Mutations in a minibinder against a Bacillota PadR domain protein

The target is a transcription regulator PadR N-terminal domain-containing protein from Bacillota.

Target sequence: MNCDEIVSGLILEFRRGTLIMVVLAQLNKPMYGYSLIKELEGKGISIEGNTLYPLLRRLESQGLLKSEWETDETKPRKYYIITEDGKLVYKKIKAHWEKFSQSINALMEVE

Starting binder sequence: NKEKEIKIKKKSEFLSYILENSKLKNSKAKKIIKSAPSLLNGDPASRKKAKKIIASAKKELEKEIERIPADSEEKFDAMDLLTFLEEIIKLLQ

Modelled complex:
Amino acid sequence: MNCDEIVSGLILEFRRGTLIMVVLAQLNKPMYGYSLIKELEGKGISIEGNTLYPLLRRLESQGLLKSEWETDETKPRKYYIITEDGKLVYKKIKAHWEKFSQSINALMEVE
Amino acid sequence: NKEKEIKIKKKSEFLSYILENSKLKNSKAKKIIKSAPSLLNGDPASRKKAKKIIASAKKELEKEIERIPADSEEKFDAMDLLTFLEEIIKLLQ
Repeated sequence: MNCDEIVSGLILEFRRGTLIMVVLAQLNKPMYGYSLIKELEGKGISIEGNTLYPLLRRLESQGLLKSEWETDETKPRKYYIITEDGKLVYKKIKAHWEKFSQSINALMEVE
Repeated sequence: NKEKEIKIKKKSEFLSYILENSKLKNSKAKKIIKSAPSLLNGDPASRKKAKKIIASAKKELEKEIERIPADSEEKFDAMDLLTFLEEIIKLLQ
């Protein structure tokens, strides 16, 4: 049995469900993808660009983020920021997460 | 329509800008897409050719991105270019 591979796969599934909240929380200010990855790493959340960029595109297509190309830098970059709809969604999913995590913790403490 | 034509022209100009300022090294995708900006500004036949070139470059870029080291600025430059190519393809549909 390769315990480490099984654990890694399960952690990936867990992260998939929570990453959206983390990304929305960080995008209360304009950020581009590289900066967002570095910010998350500084807060202990490791994520690859191959995972983050498709998520950003999905959130934009859902109307939760907006993006624009910045040309005033030495090289062009696309930045993202949360929309008003995104802020509403974030508030609701954060509240659900807080209740869900309390329930999960209570269930795991039994026995 | 005129709004779509203006958008295509702006995308062509920005594509040229991105390609000139890209930090991608020895990129096959960049070679493939080199003619796309001028083709986007051409007649409908030229634009169809540009769409095919952009789609081909996107496929190649996806492969190149997998080989670029994680956490490098080159990888994120490549991902930004990939994102822009997807925007052009969507506009041309």

All structures and binding effects described here are computed predictions, not measurements.

Variant 1 puts F76→M into helix 4 of the starting binder, which serves as the template until a better design replaces it. Predicted binding is essentially unchanged. An aromatic ring gives way to a flexible hydrophobic chain, but neither binder can be placed reliably on the target, so there are no contacts to compare.

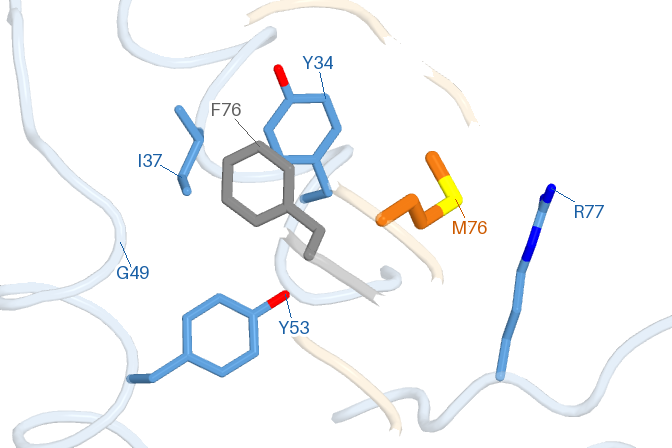
Binder mutation F76→M, with the old side chain in gray, the new one in orange and target residues Y34, I37, G49, Y53 and R77 in blue. Here and below, any dashes link polar atoms that lie close in one sampled model; a bond that most other predictions lack is treated as absent in the text.

Variant 2, F14→H/E73→W/E86→R, is expected to be a weaker binder and is dropped. It makes a helix 1 position more polar and replaces two helix 4 acids with a bulky ring and a positive charge. The binding mode remains uncertain, and no single mutation can be blamed.

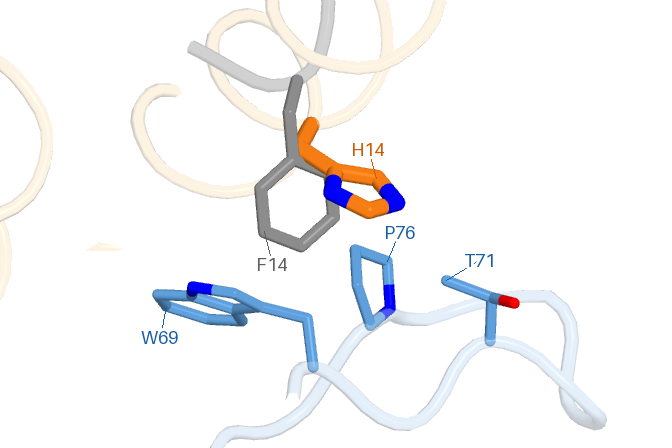
Binder mutation F14→H with target W69, T71 and P76.

Variant 3 carries E87→Q, and predicted binding is reduced. Glutamine keeps roughly the shape of this helix 4 glutamate while removing its charge, which suggests that the acid is useful even though no partner can be assigned to it.

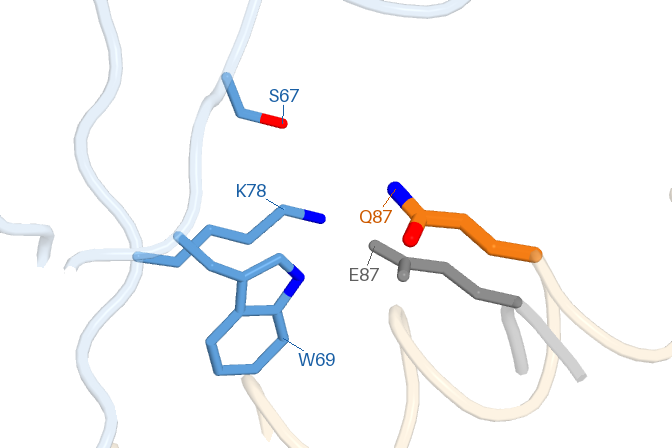
Binder mutation E87→Q with target S67, W69 and K78.

In variant 4, D71→G leaves predicted binding about where it was. Glycine removes a charge and should loosen this binder loop, but no dependable docking emerges and the template stays.

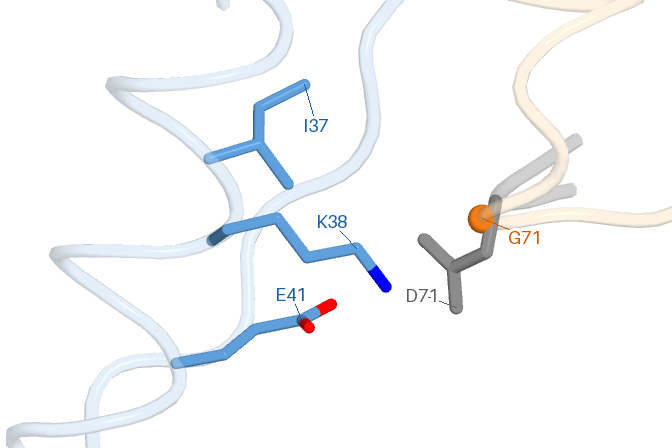
Binder mutation D71→G with target I37, K38 and E41.

Variant 5, D77→W, also makes no clear difference to predicted binding. Trading a small acid for a large aromatic group on helix 4 is a drastic change, and the uncertain complex does not explain why it matters so little.

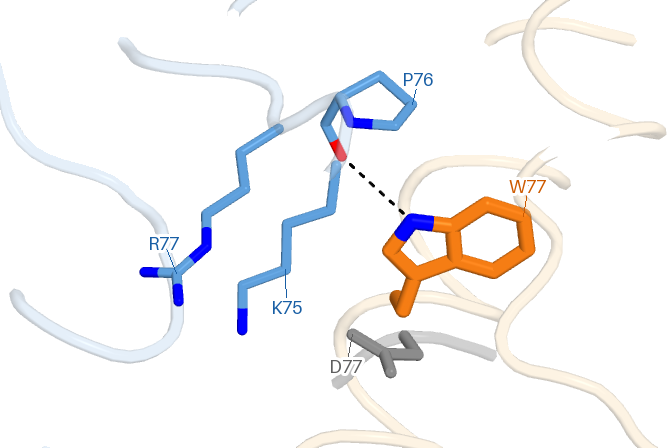
Binder mutation D77→W with target K75, P76 and R77.

Variant 6 has D71→E, and predicted binding is again unchanged. The binder loop keeps its negative charge on a longer side chain, and its position against the target is still unresolved.

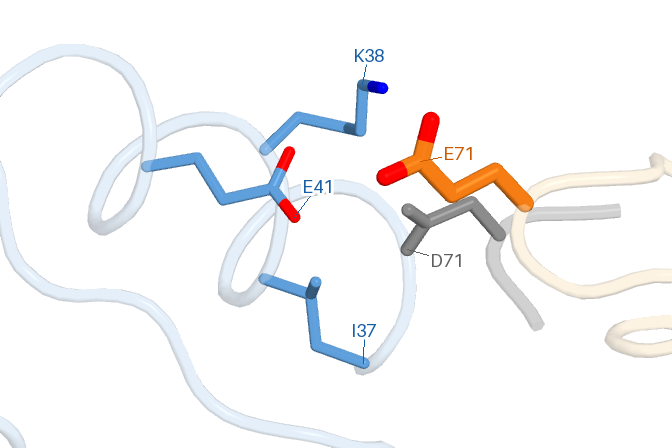
Binder mutation D71→E with target I37, K38 and E41.

With D80→M, variant 7 is expected to bind more weakly. Methionine cannot match the polar interactions of aspartate on helix 4, a possible reason for the loss that these uncertain models cannot confirm.

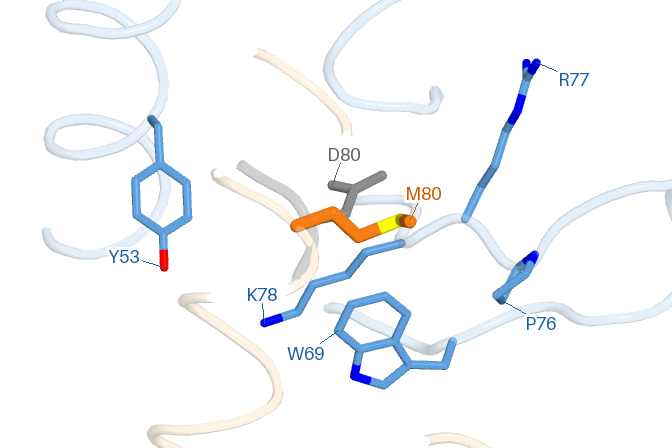
Binder mutation D80→M with target Y53, W69, P76, R77 and K78.

Variant 8, F76→Y, is predicted to bind about as well as the template. Adding a hydroxyl to this helix 4 ring does no more to settle the complex than replacing the ring with methionine does.

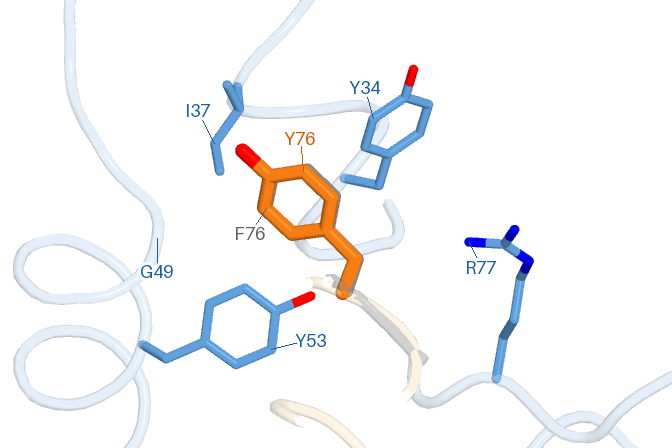
Binder mutation F76→Y with target Y34, I37, G49, Y53 and R77.

Variant 9 introduces Y17→F, and predicted binding holds level. The helix 1 ring loses its hydroxyl, which appears to count for little while the binder has no well-defined place on the target.

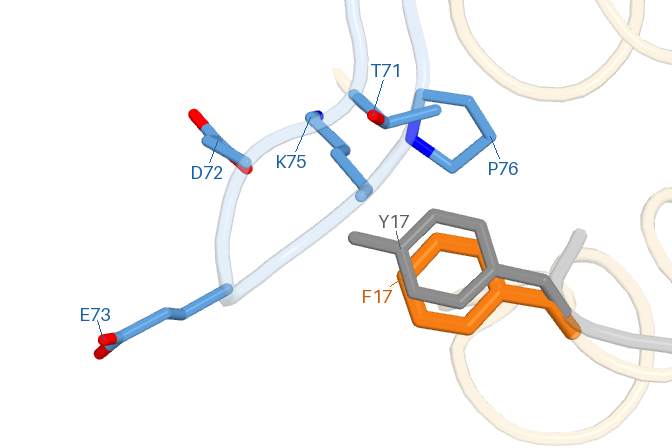
Binder mutation Y17→F with target T71, D72, E73, K75 and P76.

In variant 10, E66→K has no appreciable effect on predicted binding. It reverses a charge on binder helix 3, with no trustworthy contacts for either residue.

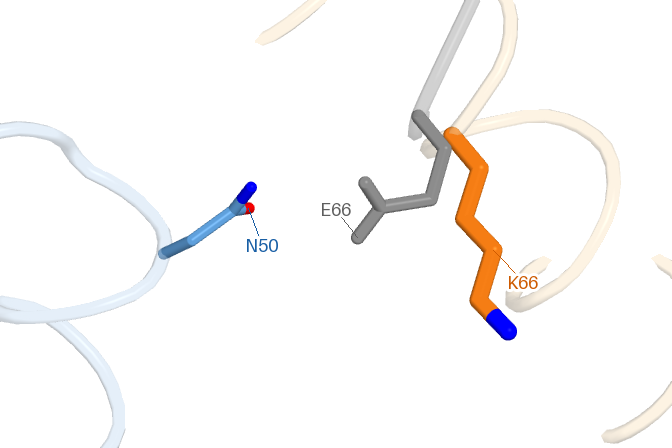
Binder mutation E66→K with target N50.

Variant 11 combines F14→G/E87→Q, and predicted binding is reduced. Glycine strips a large hydrophobic group from helix 1 and may destabilize it. However, E87→Q is already unfavorable alone, and the models are too uncertain to show what the glycine adds.

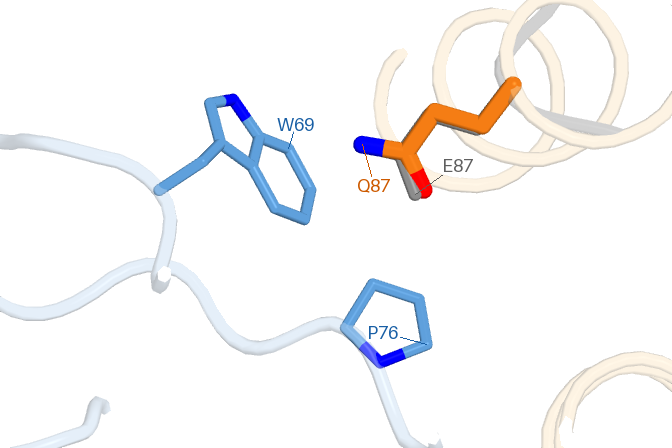
Binder mutation E87→Q with target W69 and P76, the old binder superimposed on the new pose.

Variant 12, M79→L/D80→S, is expected to be a weaker binder. Of these neighbors on helix 4, one stays hydrophobic and the other loses its charge. Without a reliable complex, this variant alone cannot separate their effects.

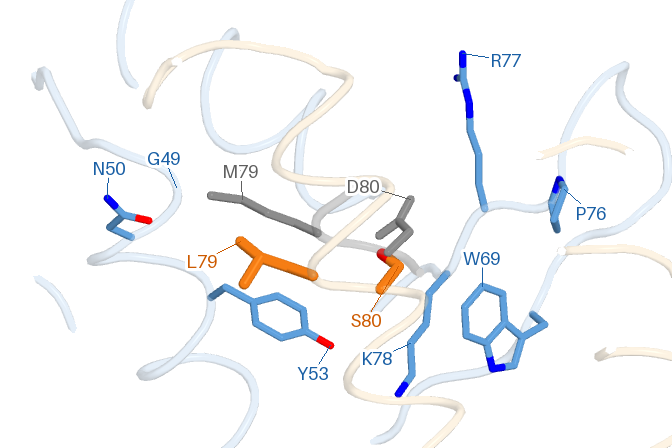
Binder mutations M79→L/D80→S with target residues including G49, Y53, W69 and K78.

Variant 13 pairs Y17→E/E87→A, and predicted binding falls, so the starting binder remains the template. Helix 1 exchanges a ring for an acid, and helix 4 loses an acid. No contacts can be trusted, but the result agrees with the other variants that neutralize binder position 87.

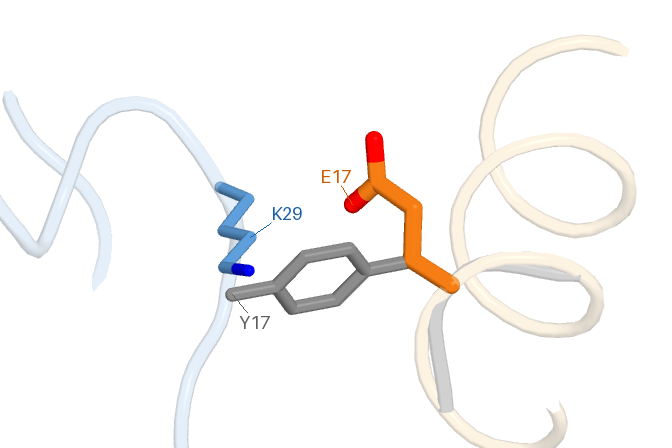
Binder mutation Y17→E with target K29, the old binder superimposed on the new pose.

Variant 14 carries M79→L alone, and predicted binding is improved. The binder now docks in a defined way, with its L79 on helix 4 resting against target G49 and Y53. Leucine is branched and less flexible than methionine, and probably fits well over the space that glycine leaves beside the tyrosine ring. The result also points to D80→S as the liability in variant 12, in line with the loss from D80→M. Variant 14 becomes the template.

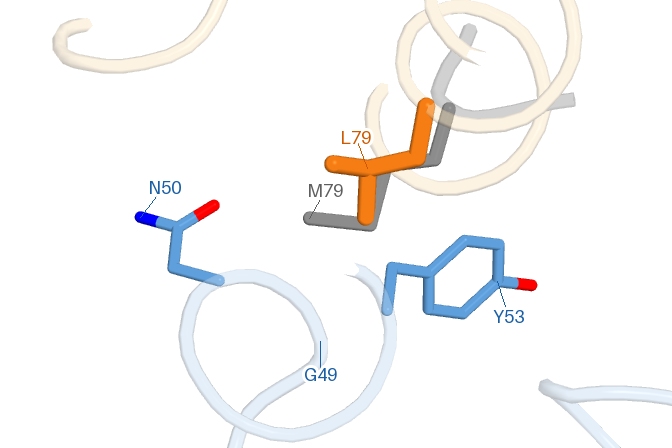
Binder mutation M79→L with target G49, N50 and Y53.

Variant 15 adds F14→M/E87→D and is expected to be a stronger binder. On helix 1, binder F14 lies against target W69 and P76, and the more adaptable methionine keeps both while also reaching target T71. On helix 4, binder E87 forms a salt bridge with target K78, and both leans on and hydrogen-bonds to target W69. The shorter aspartate gives up that packing, keeps the hydrogen bond and pairs with target R57 as well as K78. A site between two positive residues would explain why the variants that neutralize this acid fare poorly.

Elsewhere, binder D80 gains a hydrogen bond to target Y53 and loses its packing against target W69. The salt bridge from binder E73 to target K75 disappears, as does the hydrogen bond from binder T83 to target R57. Either mutation could account for the net gain, and both enter the template.

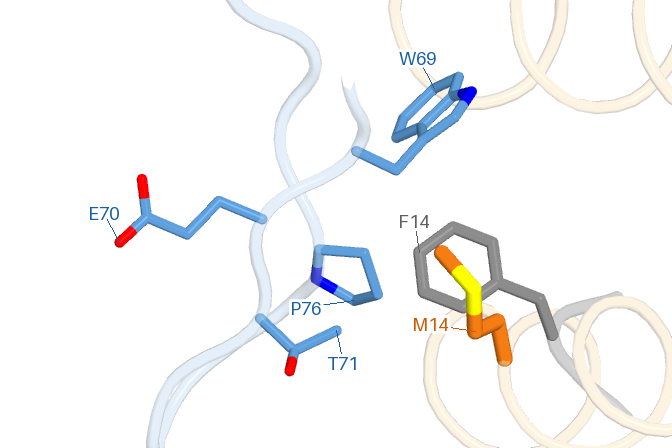
Binder mutation F14→M with target W69, E70, T71 and P76.

In variant 16, M14→F/L79→M/T83→D, predicted binding is greatly reduced. Binder T83 on helix 4 sits against target W69, whereas aspartate leaves that ring to form salt bridges with target R57 and K78. The binder shifts, and its D87 loses the hydrogen bond to target W69. The restored F14 touches target W69 and T71 but misses P76, while binder M79 meets the same residues as leucine does.

New contacts from binder Y17 to target T71 and from binder I18 to target W69 do not make up the difference. The added acid may compete with binder D87 for the same positive partners, but the variant also undoes the favorable leucine, so the cause is not isolated. The template is retained.

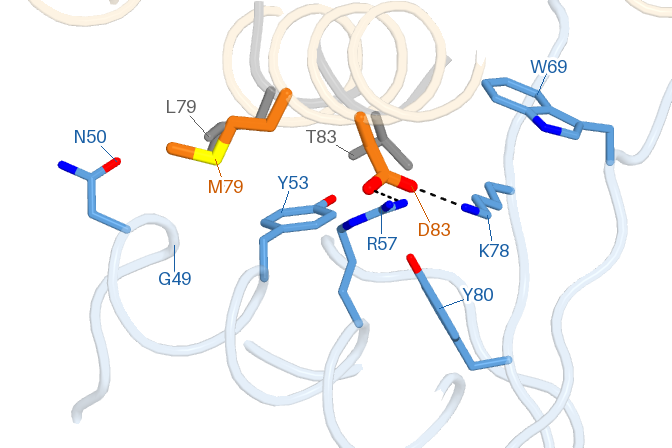
Binder mutations L79→M/T83→D with target residues including G49, Y53, R57, W69 and K78.

Variant 17 makes the mutation E86→K, which improves predicted binding. Binder E86 on helix 4 forms a salt bridge with target R57, and lysine merely lies against that arginine. These contacts do not explain the gain, since an attractive charge pair is lost. One possibility is that target R57 is left freer to pair with binder D87. The similar E86→R appears in the unfavorable variant 2, but with two other mutations and on a different template. K86 is carried forward.

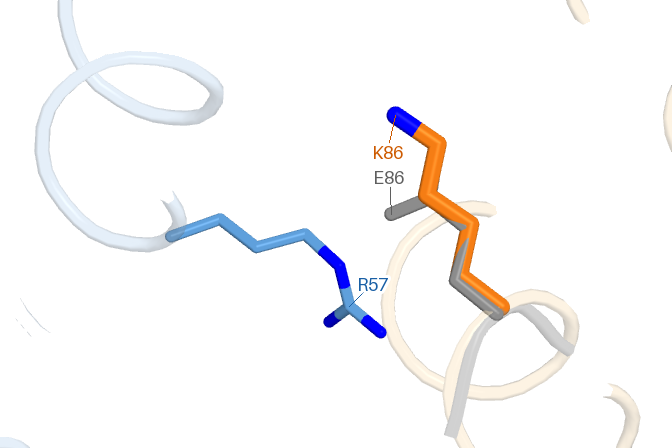
Binder mutation E86→K with target R57.

Variant 18, K11→F/Y17→I/I54→L, is expected to bind more strongly and becomes the template. On helix 1, binder K11 only grazes target W69, while phenylalanine makes real contact with it, plausibly covering more of the ring's nonpolar surface. Binder I17 keeps the contact that tyrosine makes with target P76, using a smaller side chain. Position 54 on binder helix 3 has no lasting contact with the target as either residue, so any effect is probably indirect. Binder K86 now brings its positive charge close to target R57, a potential repulsion. F11 offers the most direct explanation of the gain, but none of the three mutations is tested alone.

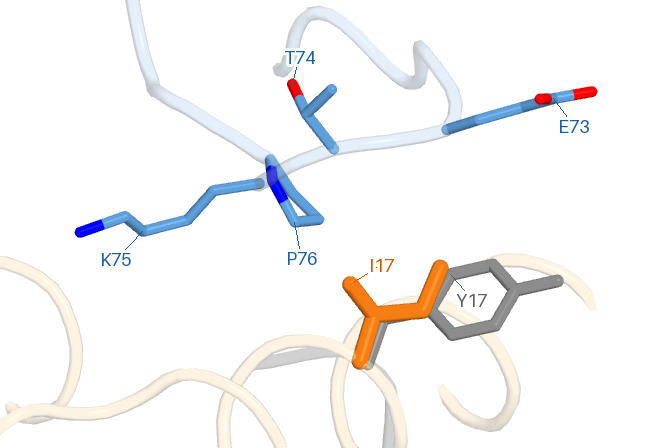
Binder mutation Y17→I with target E73, T74, K75 and P76.

The best design overall is variant 18, which differs from the start by K11→F/F14→M/Y17→I/I54→L/M79→L/E86→K/E87→D. It is expected to be a much stronger binder than the starting sequence, and its interface is modelled with confidence.

Final binder sequence: NKEKEIKIKKFSEMLSIILENSKLKNSKAKKIIKSAPSLLNGDPASRKKAKKILASAKKELEKEIERIPADSEEKFDALDLLTFLKDIIKLLQ

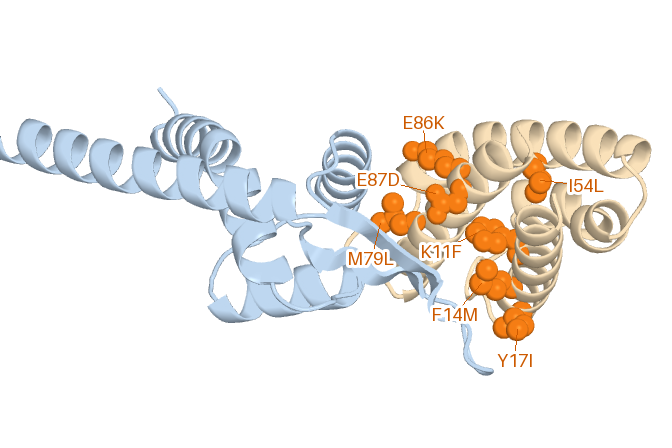
The whole final complex, with the target in pale blue, the binder in pale orange and the side chains that differ from the start as orange spheres.

Against this target, the predictions favor a hydrophobic face on binder helix 1 that covers target W69 and P76. Binder F11 meets the tryptophan, I17 and I18 meet the proline, and M14 spans both. At the edge of this patch, binder K10 rests on target T71 and binder N21 hydrogen-bonds to the backbone of target T74. Helix 4 supplies further packing, with binder T83 and F84 against target W69 and binder F76 against target Y34, I37 and Y53. The best-supported packing preference is leucine over methionine at binder position 79, facing target G49 and Y53.

The predictions also favor acids at particular places on helix 4. Binder D87 engages target R57, K78 and W69, and binder D80 hydrogen-bonds to target Y53. Binder D77 pairs with target K75, although replacing it in the starting design makes little difference. The changes to avoid are removing the acid at binder position 80 or 87 and, more tentatively, crowding additional acids around target R57: lysine is preferred to glutamate at binder position 86, and the variant with aspartate at position 83 is predicted to bind far more weakly.